Target, a biotin-requiring enzyme from Arthrobacter (possibly one domain of it): MEILFPMMSGDPAEPGVLLEWRAPDGSAVAAYQVIAEVTVNKFDAEINTPVAGTLAWVVAEGDEVAQGAVIATIE

Starting binder, a nanobody (VHH): QLQLVESGGGLVQAGGSLRLSCTASGSVIMMGWFRQGPGKEREFVASIHWEDGSTYYVDSVKGRFTISRDNAKNTLYLQMNSLKSEDTAVYYCAAQTRLGGEGKSHWGKGTRVTVSS

Structure prediction before any mutation:
Amino acid sequence: MEILFPMMSGDPAEPGVLLEWRAPDGSAVAAYQVIAEVTVNKFDAEINTPVAGTLAWVVAEGDEVAQGAVIATIE
Amino acid sequence: QLQLVESGGGLVQAGGSLRLSCTASGSVIMMGWFRQGPGKEREFVASIHWEDGSTYYVDSVKGRFTISRDNAKNTLYLQMNSLKSEDTAVYYCAAQTRLGGEGKSHWGKGTRVTVSS
Repeated sequence: MEILFPMMSGDPAEPGVLLEWRAPDGSAVAAYQVIAEVTVNKFDAEINTPVAGTLAWVVAEGDEVAQGAVIATIE
Repeated sequence: QLQLVESGGGLVQAGGSLRLSCTASGSVIMMGWFRQGPGKEREFVASIHWEDGSTYYVDSVKGRFTISRDNAKNTLYLQMNSLKSEDTAVYYCAAQTRLGGEGKSHWGKGTRVTVSS
């Protein structure tokens, strides 16, 4: 299952940043667990996984990420 | 192209609740709610990944607003509880579609929410 960077600004061309991973790469995560914190411009959001599984990071902390891009997978 | 039709706005007392709806005319990869208050820039409220239902919220609405979707009706919802005067805004439905392997954003015309004290 792919986890996407959320739509968080009125400008779709505005990139966001992955601020912090809240769960380690390769770790088991529960459904609805917070796995990351992200930001676009001045707005922050927590990313929850919808399912349990094994988290794999696709991007690193501090990376610029397009809104709608894949940031993680849950296997 | 993709059409977004919002409904559910209105006048409500502080502490009250409203539910917004937005029906999309075609396939989407993400949908969300944005709002623009008087004299302010449009700001993110909440969004949802269409396929898996993952949700994302701005901190100021956490615990009060709930975004959801009904895939069968191709409809996005925003349940707004414990409304405050600061929530007064025009609320816009937005959607991303896949175009050429890159997301494309589409916007509704907006629905007004007024919270009176």

The site combines strand residues of the target (Met1 to Leu4, Phe43, Ala45 to Asn48) with loop residues (Pro6 to Pro12, Pro50, Gln67 to Val70). Numbering is sequential along each chain, with no antibody scheme applied. Every structure and binding effect described here is computed rather than measured.

## Mutant 1: Ser105→Tyr

The starting design has no reliable pose, so its Ser105 has no contacts to describe. Ser105→Tyr is predicted to be beneficial, and the mutant becomes the parent, the best design so far and the basis for the next mutations.

Tyr105 lies against target Met7, Gly10 and Pro12 and hydrogen-bonds to Gln67 and the Ser9 backbone. It probably settles the pose by bridging two target loops.

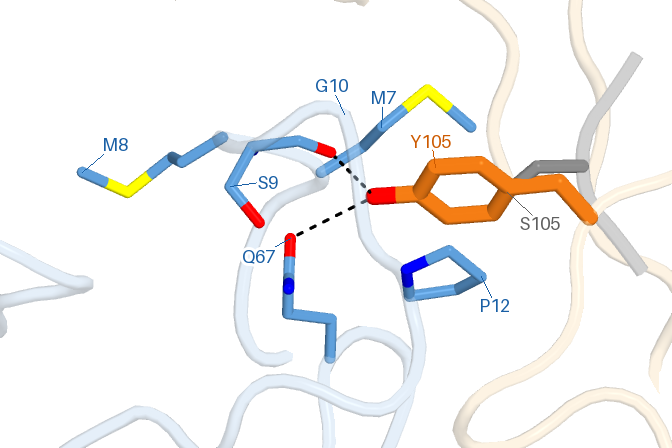
Ser105→Tyr, with the old side chain in gray, the new one in orange, and target Met7, Ser9, Gly10, Pro12 and Gln67 in blue. Dashes in these pictures mark polar contacts in a single prediction; the discussion ignores those that don't recur across predictions.

## Mutant 2: Ile29→Thr, Ala94→Val, Arg98→Asn

In the parent, Ile29 touches target Leu4, Ala94 touches target Met7, and Arg98 forms a salt bridge with target Glu2. Replacing all three is expected to hurt, so the parent stays.

No dependable pose emerges. Losing the charge pair, reducing hydrophobic contact or crowding Met7 could each be responsible.

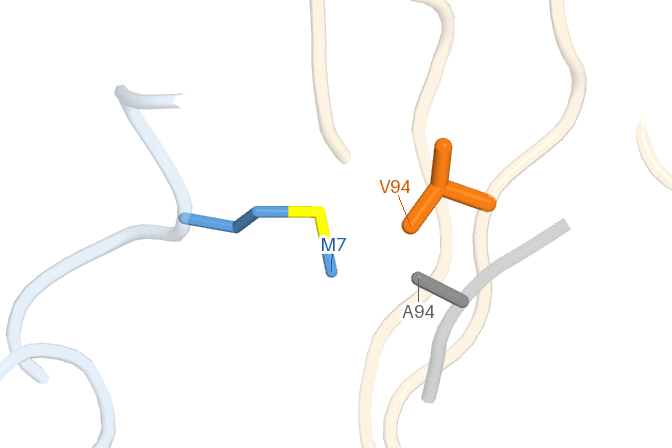
Ala94→Val beside target Met7.

## Mutant 3: Met30→Thr, Gly103→Ile

Binder Met30 rests on target Leu4, Pro6 and Met7, while Gly103 shares a backbone-to-backbone hydrogen bond with target Gln67. The modelled interaction gets stronger, and both mutations are carried forward.

Thr30 touches only Met7, and Ile103 trades the hydrogen bond for packing against target Gly68. Binder Arg98 gains a hydrogen bond to the Gly68 backbone, while Ala94 and Glu102 lose contact with target Met7 and Ala69, respectively. A better fit around Gly68 may explain the gain, though neither mutation can be credited alone.

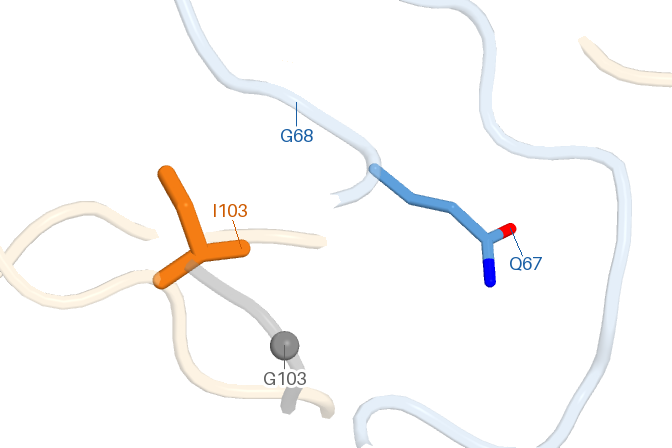
Gly103→Ile near target Gln67 and Gly68, with the old binder laid onto the new pose.

## Mutant 4: Asp52→Ser, Gln96→Ala

Binder Asp52 contacts target Pro50. Binder Gln96 lies against target Met7 and hydrogen-bonds to the Gln67 backbone. The predicted effect of shortening both is negative, and the pair is dropped.

Ser52 touches target Met1 as well as Pro50, but Ala96 makes no lasting contact. The loss of glutamine's link between two target loops is the likelier cost.

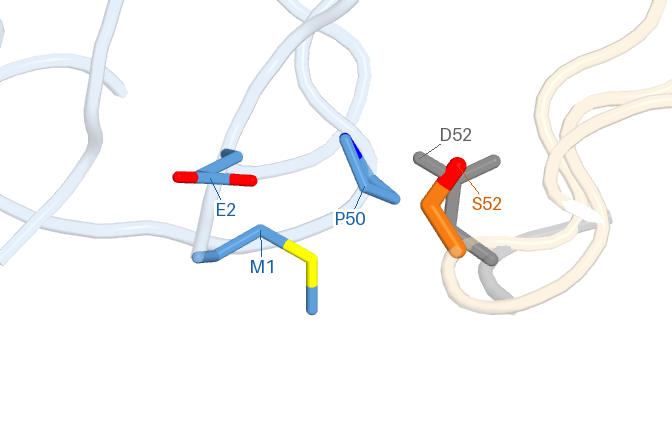
Asp52→Ser with target Met1, Glu2 and Pro50.

## Mutant 5: Ser47→Asn, Asp52→Arg

Binder Ser47 touches target Met7 and hydrogen-bonds to its backbone, and Asp52 sits against target Pro50. These mutations are predicted to destabilize the complex greatly and are not kept.

The binder can no longer be placed with confidence. Asparagine may not fit where serine bonds at close range, or the long, positive arginine may be hard to accommodate.

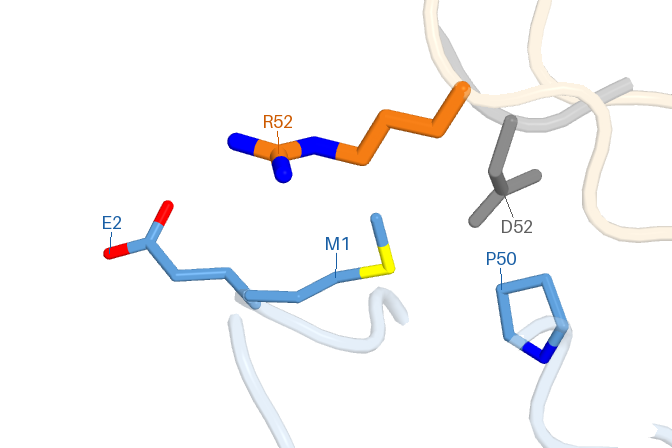
Asp52→Arg with target Met1, Glu2 and Pro50.

## Mutant 6: Ser54→Ile

Binder Ser54 only grazes target Pro50. Isoleucine here is predicted to be deleterious, leaving the parent unchanged.

Ile54 packs against Pro50, and binder Ala94 regains contact with target Met7. Both changes look favorable, so the contacts do not explain the result.

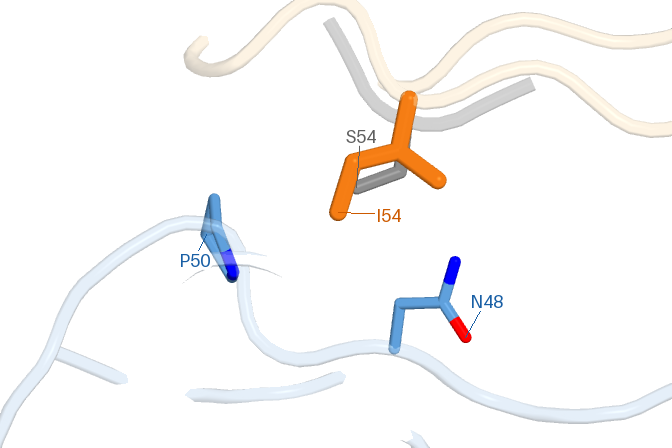
Ser54→Ile beside target Asn48 and Pro50.

## Mutant 7: His49→Asp, Gln96→Ala, Leu99→Ser

In the parent, His49 touches target Leu4, Gln96 links target Met7 and Gln67, and Leu99 has no persistent contact. The modelled interaction gets weaker, and the mutant is set aside.

Asp49 still touches Leu4, and Ser99 remains unengaged. Ala96 only brushes Met7 and loses the hydrogen bond, which again suggests a cost to removing the glutamine.

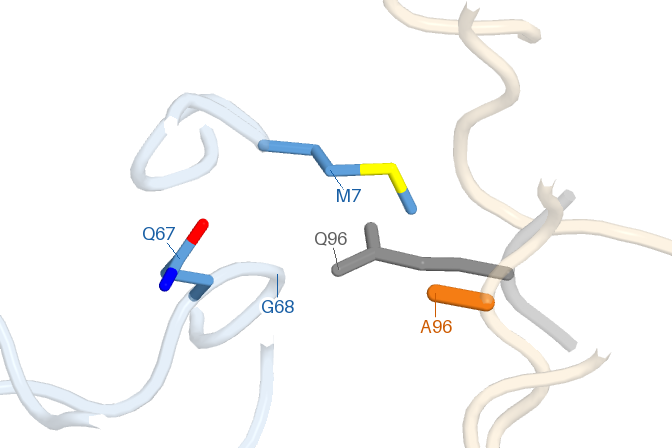
Gln96→Ala with target Met7, Gln67 and Gly68.

## Mutant 8: Gln96→Trp

Binder Gln96, which touches target Met7 and bonds to the Gln67 backbone, now changes alone. Tryptophan is expected to hurt badly, so glutamine stays.

There is no reliable pose. The rigid indole is probably too large for this space and unable to reproduce the amide's hydrogen bond.

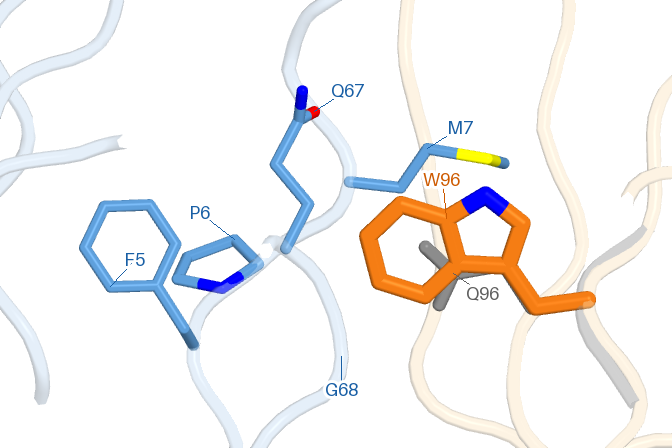
Gln96→Trp laid onto the parent's pose, near target Pro6, Met7, Gln67 and Gly68.

## Mutant 9: Gln96→Ala, Tyr105→Phe

Both binder residues contact target Met7 and hydrogen-bond to Gln67, and Tyr105 also engages target Ser9, Gly10 and Pro12. The predicted effect is negative, and neither mutation is kept.

Phe105 packs against Met7, Pro12 and Gln67 but, lacking a hydroxyl, makes neither of tyrosine's hydrogen bonds. Ala96 has no steady partner, although binder Ala94 returns to Met7. Packing apparently cannot make up for the lost polar contacts.

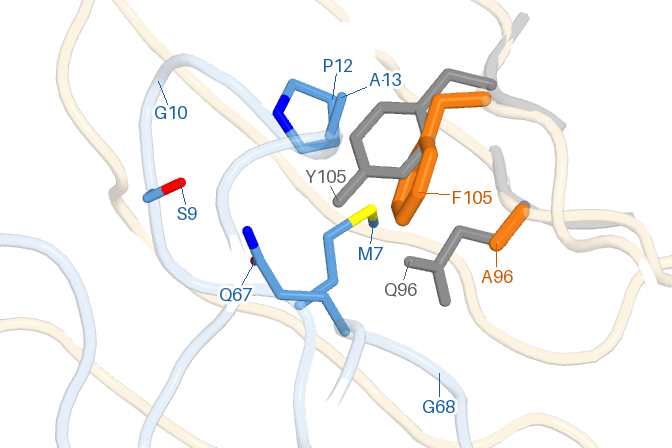
Tyr105→Phe and Gln96→Ala with target Met7, Ser9, Gly10, Pro12 and Gln67.

## Mutant 10: Tyr56→Asn, Gln96→Arg

Binder Tyr56 rests on target Pro6 and Ile47, while Gln96 spans target Met7 and Gln67. This pair is predicted to be strongly deleterious and is discarded.

The pose becomes uncertain. Asparagine lacks the ring's broad surface, and arginine brings extra length and charge next to Met7, so either could be the cause.

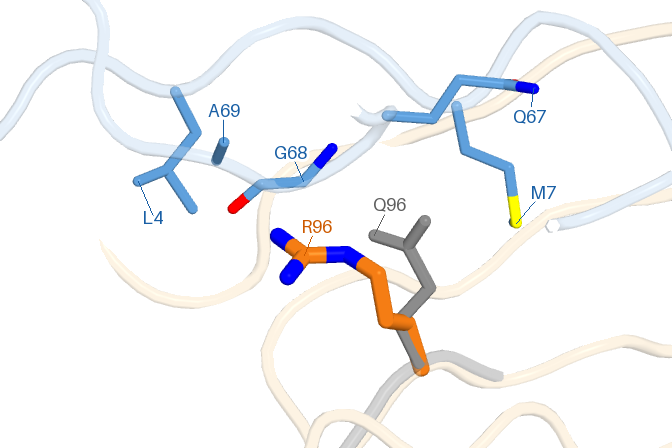
Gln96→Arg laid onto the parent's pose, with target Leu4, Met7, Gln67, Gly68 and Ala69.

## Mutant 11: His49→Trp, Tyr105→Trp

Binder His49 contacts target Leu4. Binder Tyr105 lies along the target's Met7 loop and bonds to Ser9 and Gln67. With two tryptophans, the modelled interaction gets much weaker, and the parent stands.

No convincing pose remains. Tryptophan cannot supply tyrosine's hydroxyl, and its bulk may be excessive at either position.

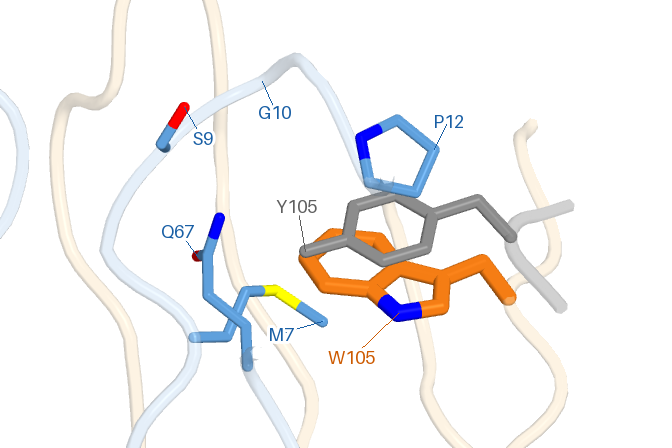
Tyr105→Trp with target Met7, Ser9, Gly10, Pro12 and Gln67.

## Mutant 12: Gly32→Phe, Ser47→Ile, Tyr56→His

In the parent, Gly32 grazes target Met7, Ser47 touches it and bonds to its backbone, and Tyr56 covers target Pro6 and Ile47. The predicted effect is strongly negative, and all three mutations are dropped.

The binder has no dependable placement. Phenylalanine and isoleucine may crowd Met7, isoleucine lacks serine's hydroxyl, and histidine offers a smaller ring than tyrosine.

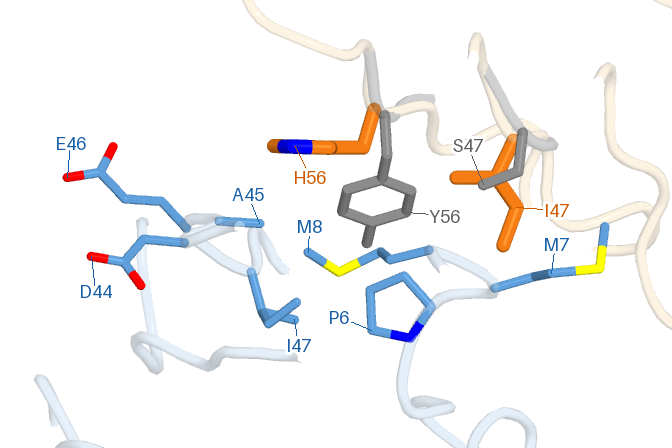
Tyr56→His and Ser47→Ile laid onto the parent's pose, near target Pro6, Met7, Met8, Ala45 and Ile47.

## Mutant 13: His49→Asp, Asp52→Ser, Ser54→Ile

Binder His49 touches target Leu4, while Asp52 and, faintly, Ser54 touch target Pro50. Together the mutations are predicted to stabilize the complex greatly, and this mutant becomes the parent.

Asp49 keeps the Leu4 contact, Ser52 brushes target Met1 and Pro50, and Ile54 packs against target Ile3 as well as Pro50. Ile54 alone is unfavorable in mutant 6, so its smaller neighbors may be what lets it settle here. The other two mutations appear earlier only alongside Gln96→Ala, which may have masked their value.

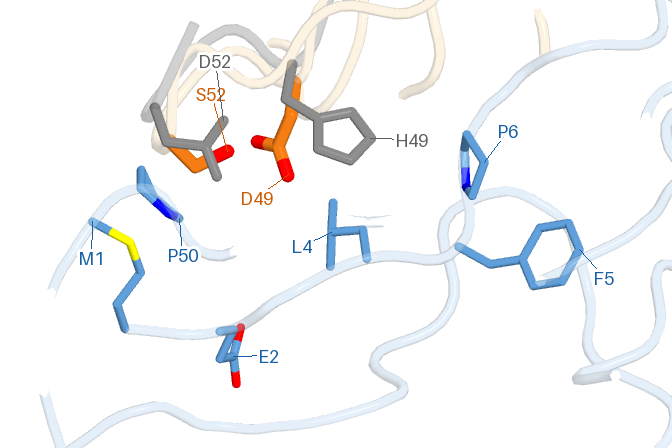
His49→Asp and Asp52→Ser with target Met1, Glu2, Leu4 and Pro50.

## Mutant 14: Tyr56→Ala

In the new parent, Tyr56 lies against target Pro6 and Ala45. Removing its ring is expected to hurt severely, so tyrosine is retained.

Ala56 touches only Pro6, and the pose shifts. Binder Phe34 moves from target Gly10 to Met8, binder Glu41 forms a salt bridge with target Lys42, and binder Glu43 meets target Phe43. Meanwhile Ile29 leaves target Leu4, and Gln96 loses its bond to target Gln67. The ring seems to hold the whole binder in register.

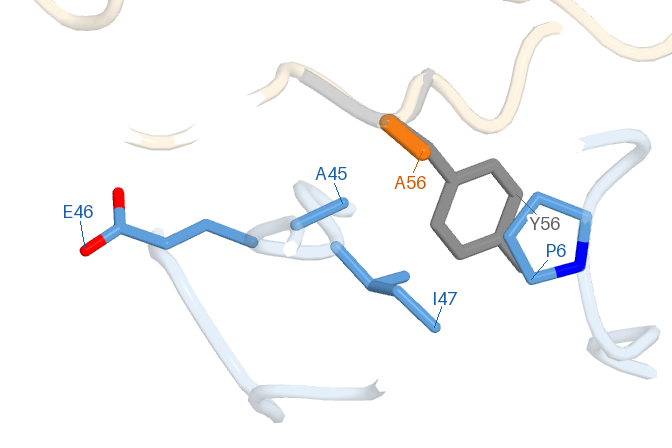
Tyr56→Ala near target Pro6, Ala45 and Ile47, with the old binder laid onto the new pose.

## Mutant 15: Thr30→Trp, Met31→Phe, Tyr105→Met

All three binder residues touch target Met7, Met31 only lightly, and Tyr105 also engages target Ser9, Gly10, Pro12 and Gln67. The combination is predicted to be highly deleterious and is not adopted.

No trustworthy pose is found. Two new aromatic rings may overfill the space around Met7, while methionine lacks both the ring and the hydroxyl of tyrosine.

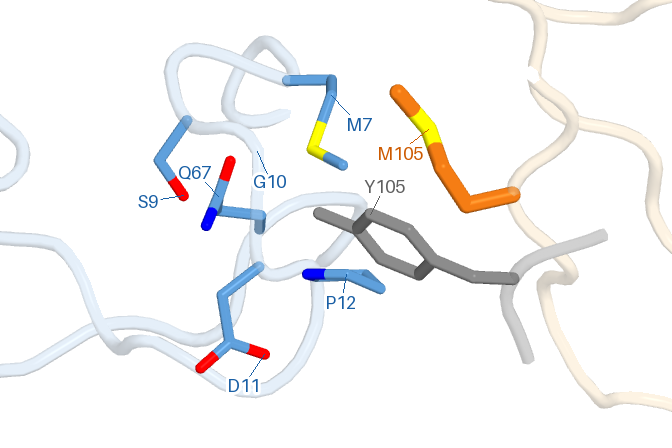
Tyr105→Met with target Met7, Ser9, Gly10, Pro12 and Gln67.

## Mutant 16: Gln96→Ala, Ile103→Thr

Binder Gln96 bridges target Met7 and Gln67, and Ile103 covers target Gly68 and Ala69. The modelled interaction gets far weaker, and the parent is kept.

Ala96 scarcely reaches Met7, and Thr103 only skims target Pro12, Gln67 and Gly68. The two mutations probably loosen the hold on the same Gln67 loop.

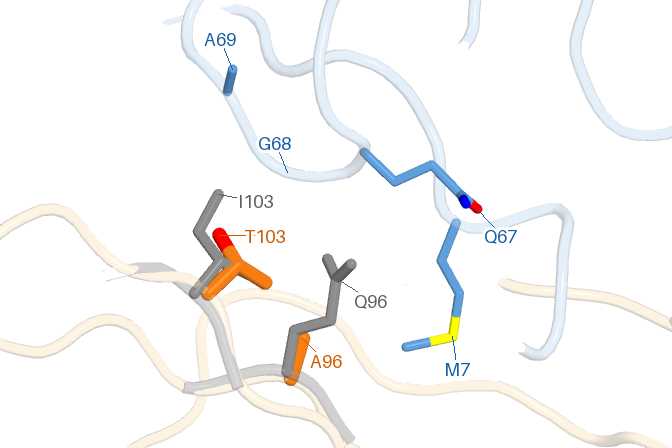
Ile103→Thr and Gln96→Ala with target Met7, Gln67, Gly68 and Ala69.

## What the predictions favor

The best design overall is mutant 13: QLQLVESGGGLVQAGGSLRLSCTASGSVITMGWFRQGPGKEREFVASIDWESGITYYVDSVKGRFTISRDNAKNTLYLQMNSLKSEDTAVYYCAAQTRLGGEIKYHWGKGTRVTVSS

It carries Met30→Thr, His49→Asp, Asp52→Ser, Ser54→Ile, Gly103→Ile and Ser105→Tyr. Its interface is confidently modelled, and it is predicted to be far better than the start.

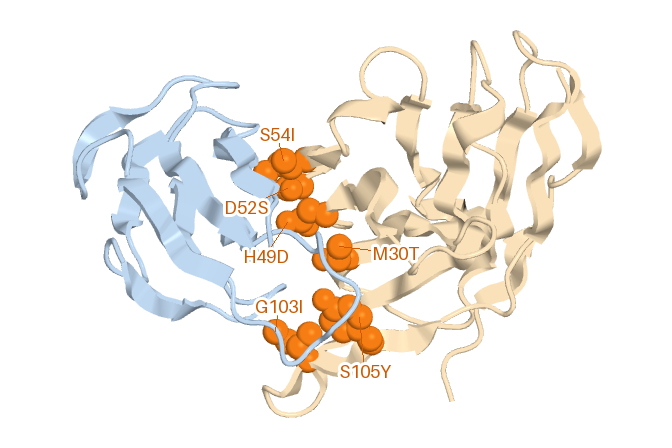
The final complex, with the target in pale blue, the binder in pale orange and side chains that differ from the start as orange spheres.

The predictions favor a binder that surrounds target Met7, here with Thr30, Phe34, Ser47, Ala94, Gln96 and Tyr105. Three of these both pack and hydrogen-bond to the target backbone: a small hydroxyl side chain at 47, an amide at 96 and a phenol ring at 105.

Around that center, the models favor tyrosine at binder position 56 against target Pro6, and hydrophobic contacts from Ile103 to target Gly68 and Ala69 and from Ile29 to target Leu4. Ile54, against target Ile3 and Pro50, is favored together with Asp49 and Ser52 but not alone.

The changes to avoid are added bulk around target Met7, removal of the ring at binder position 56, and loss of the hydrogen-bonding groups at 47, 96 and 105, although much of that evidence comes from combined mutations.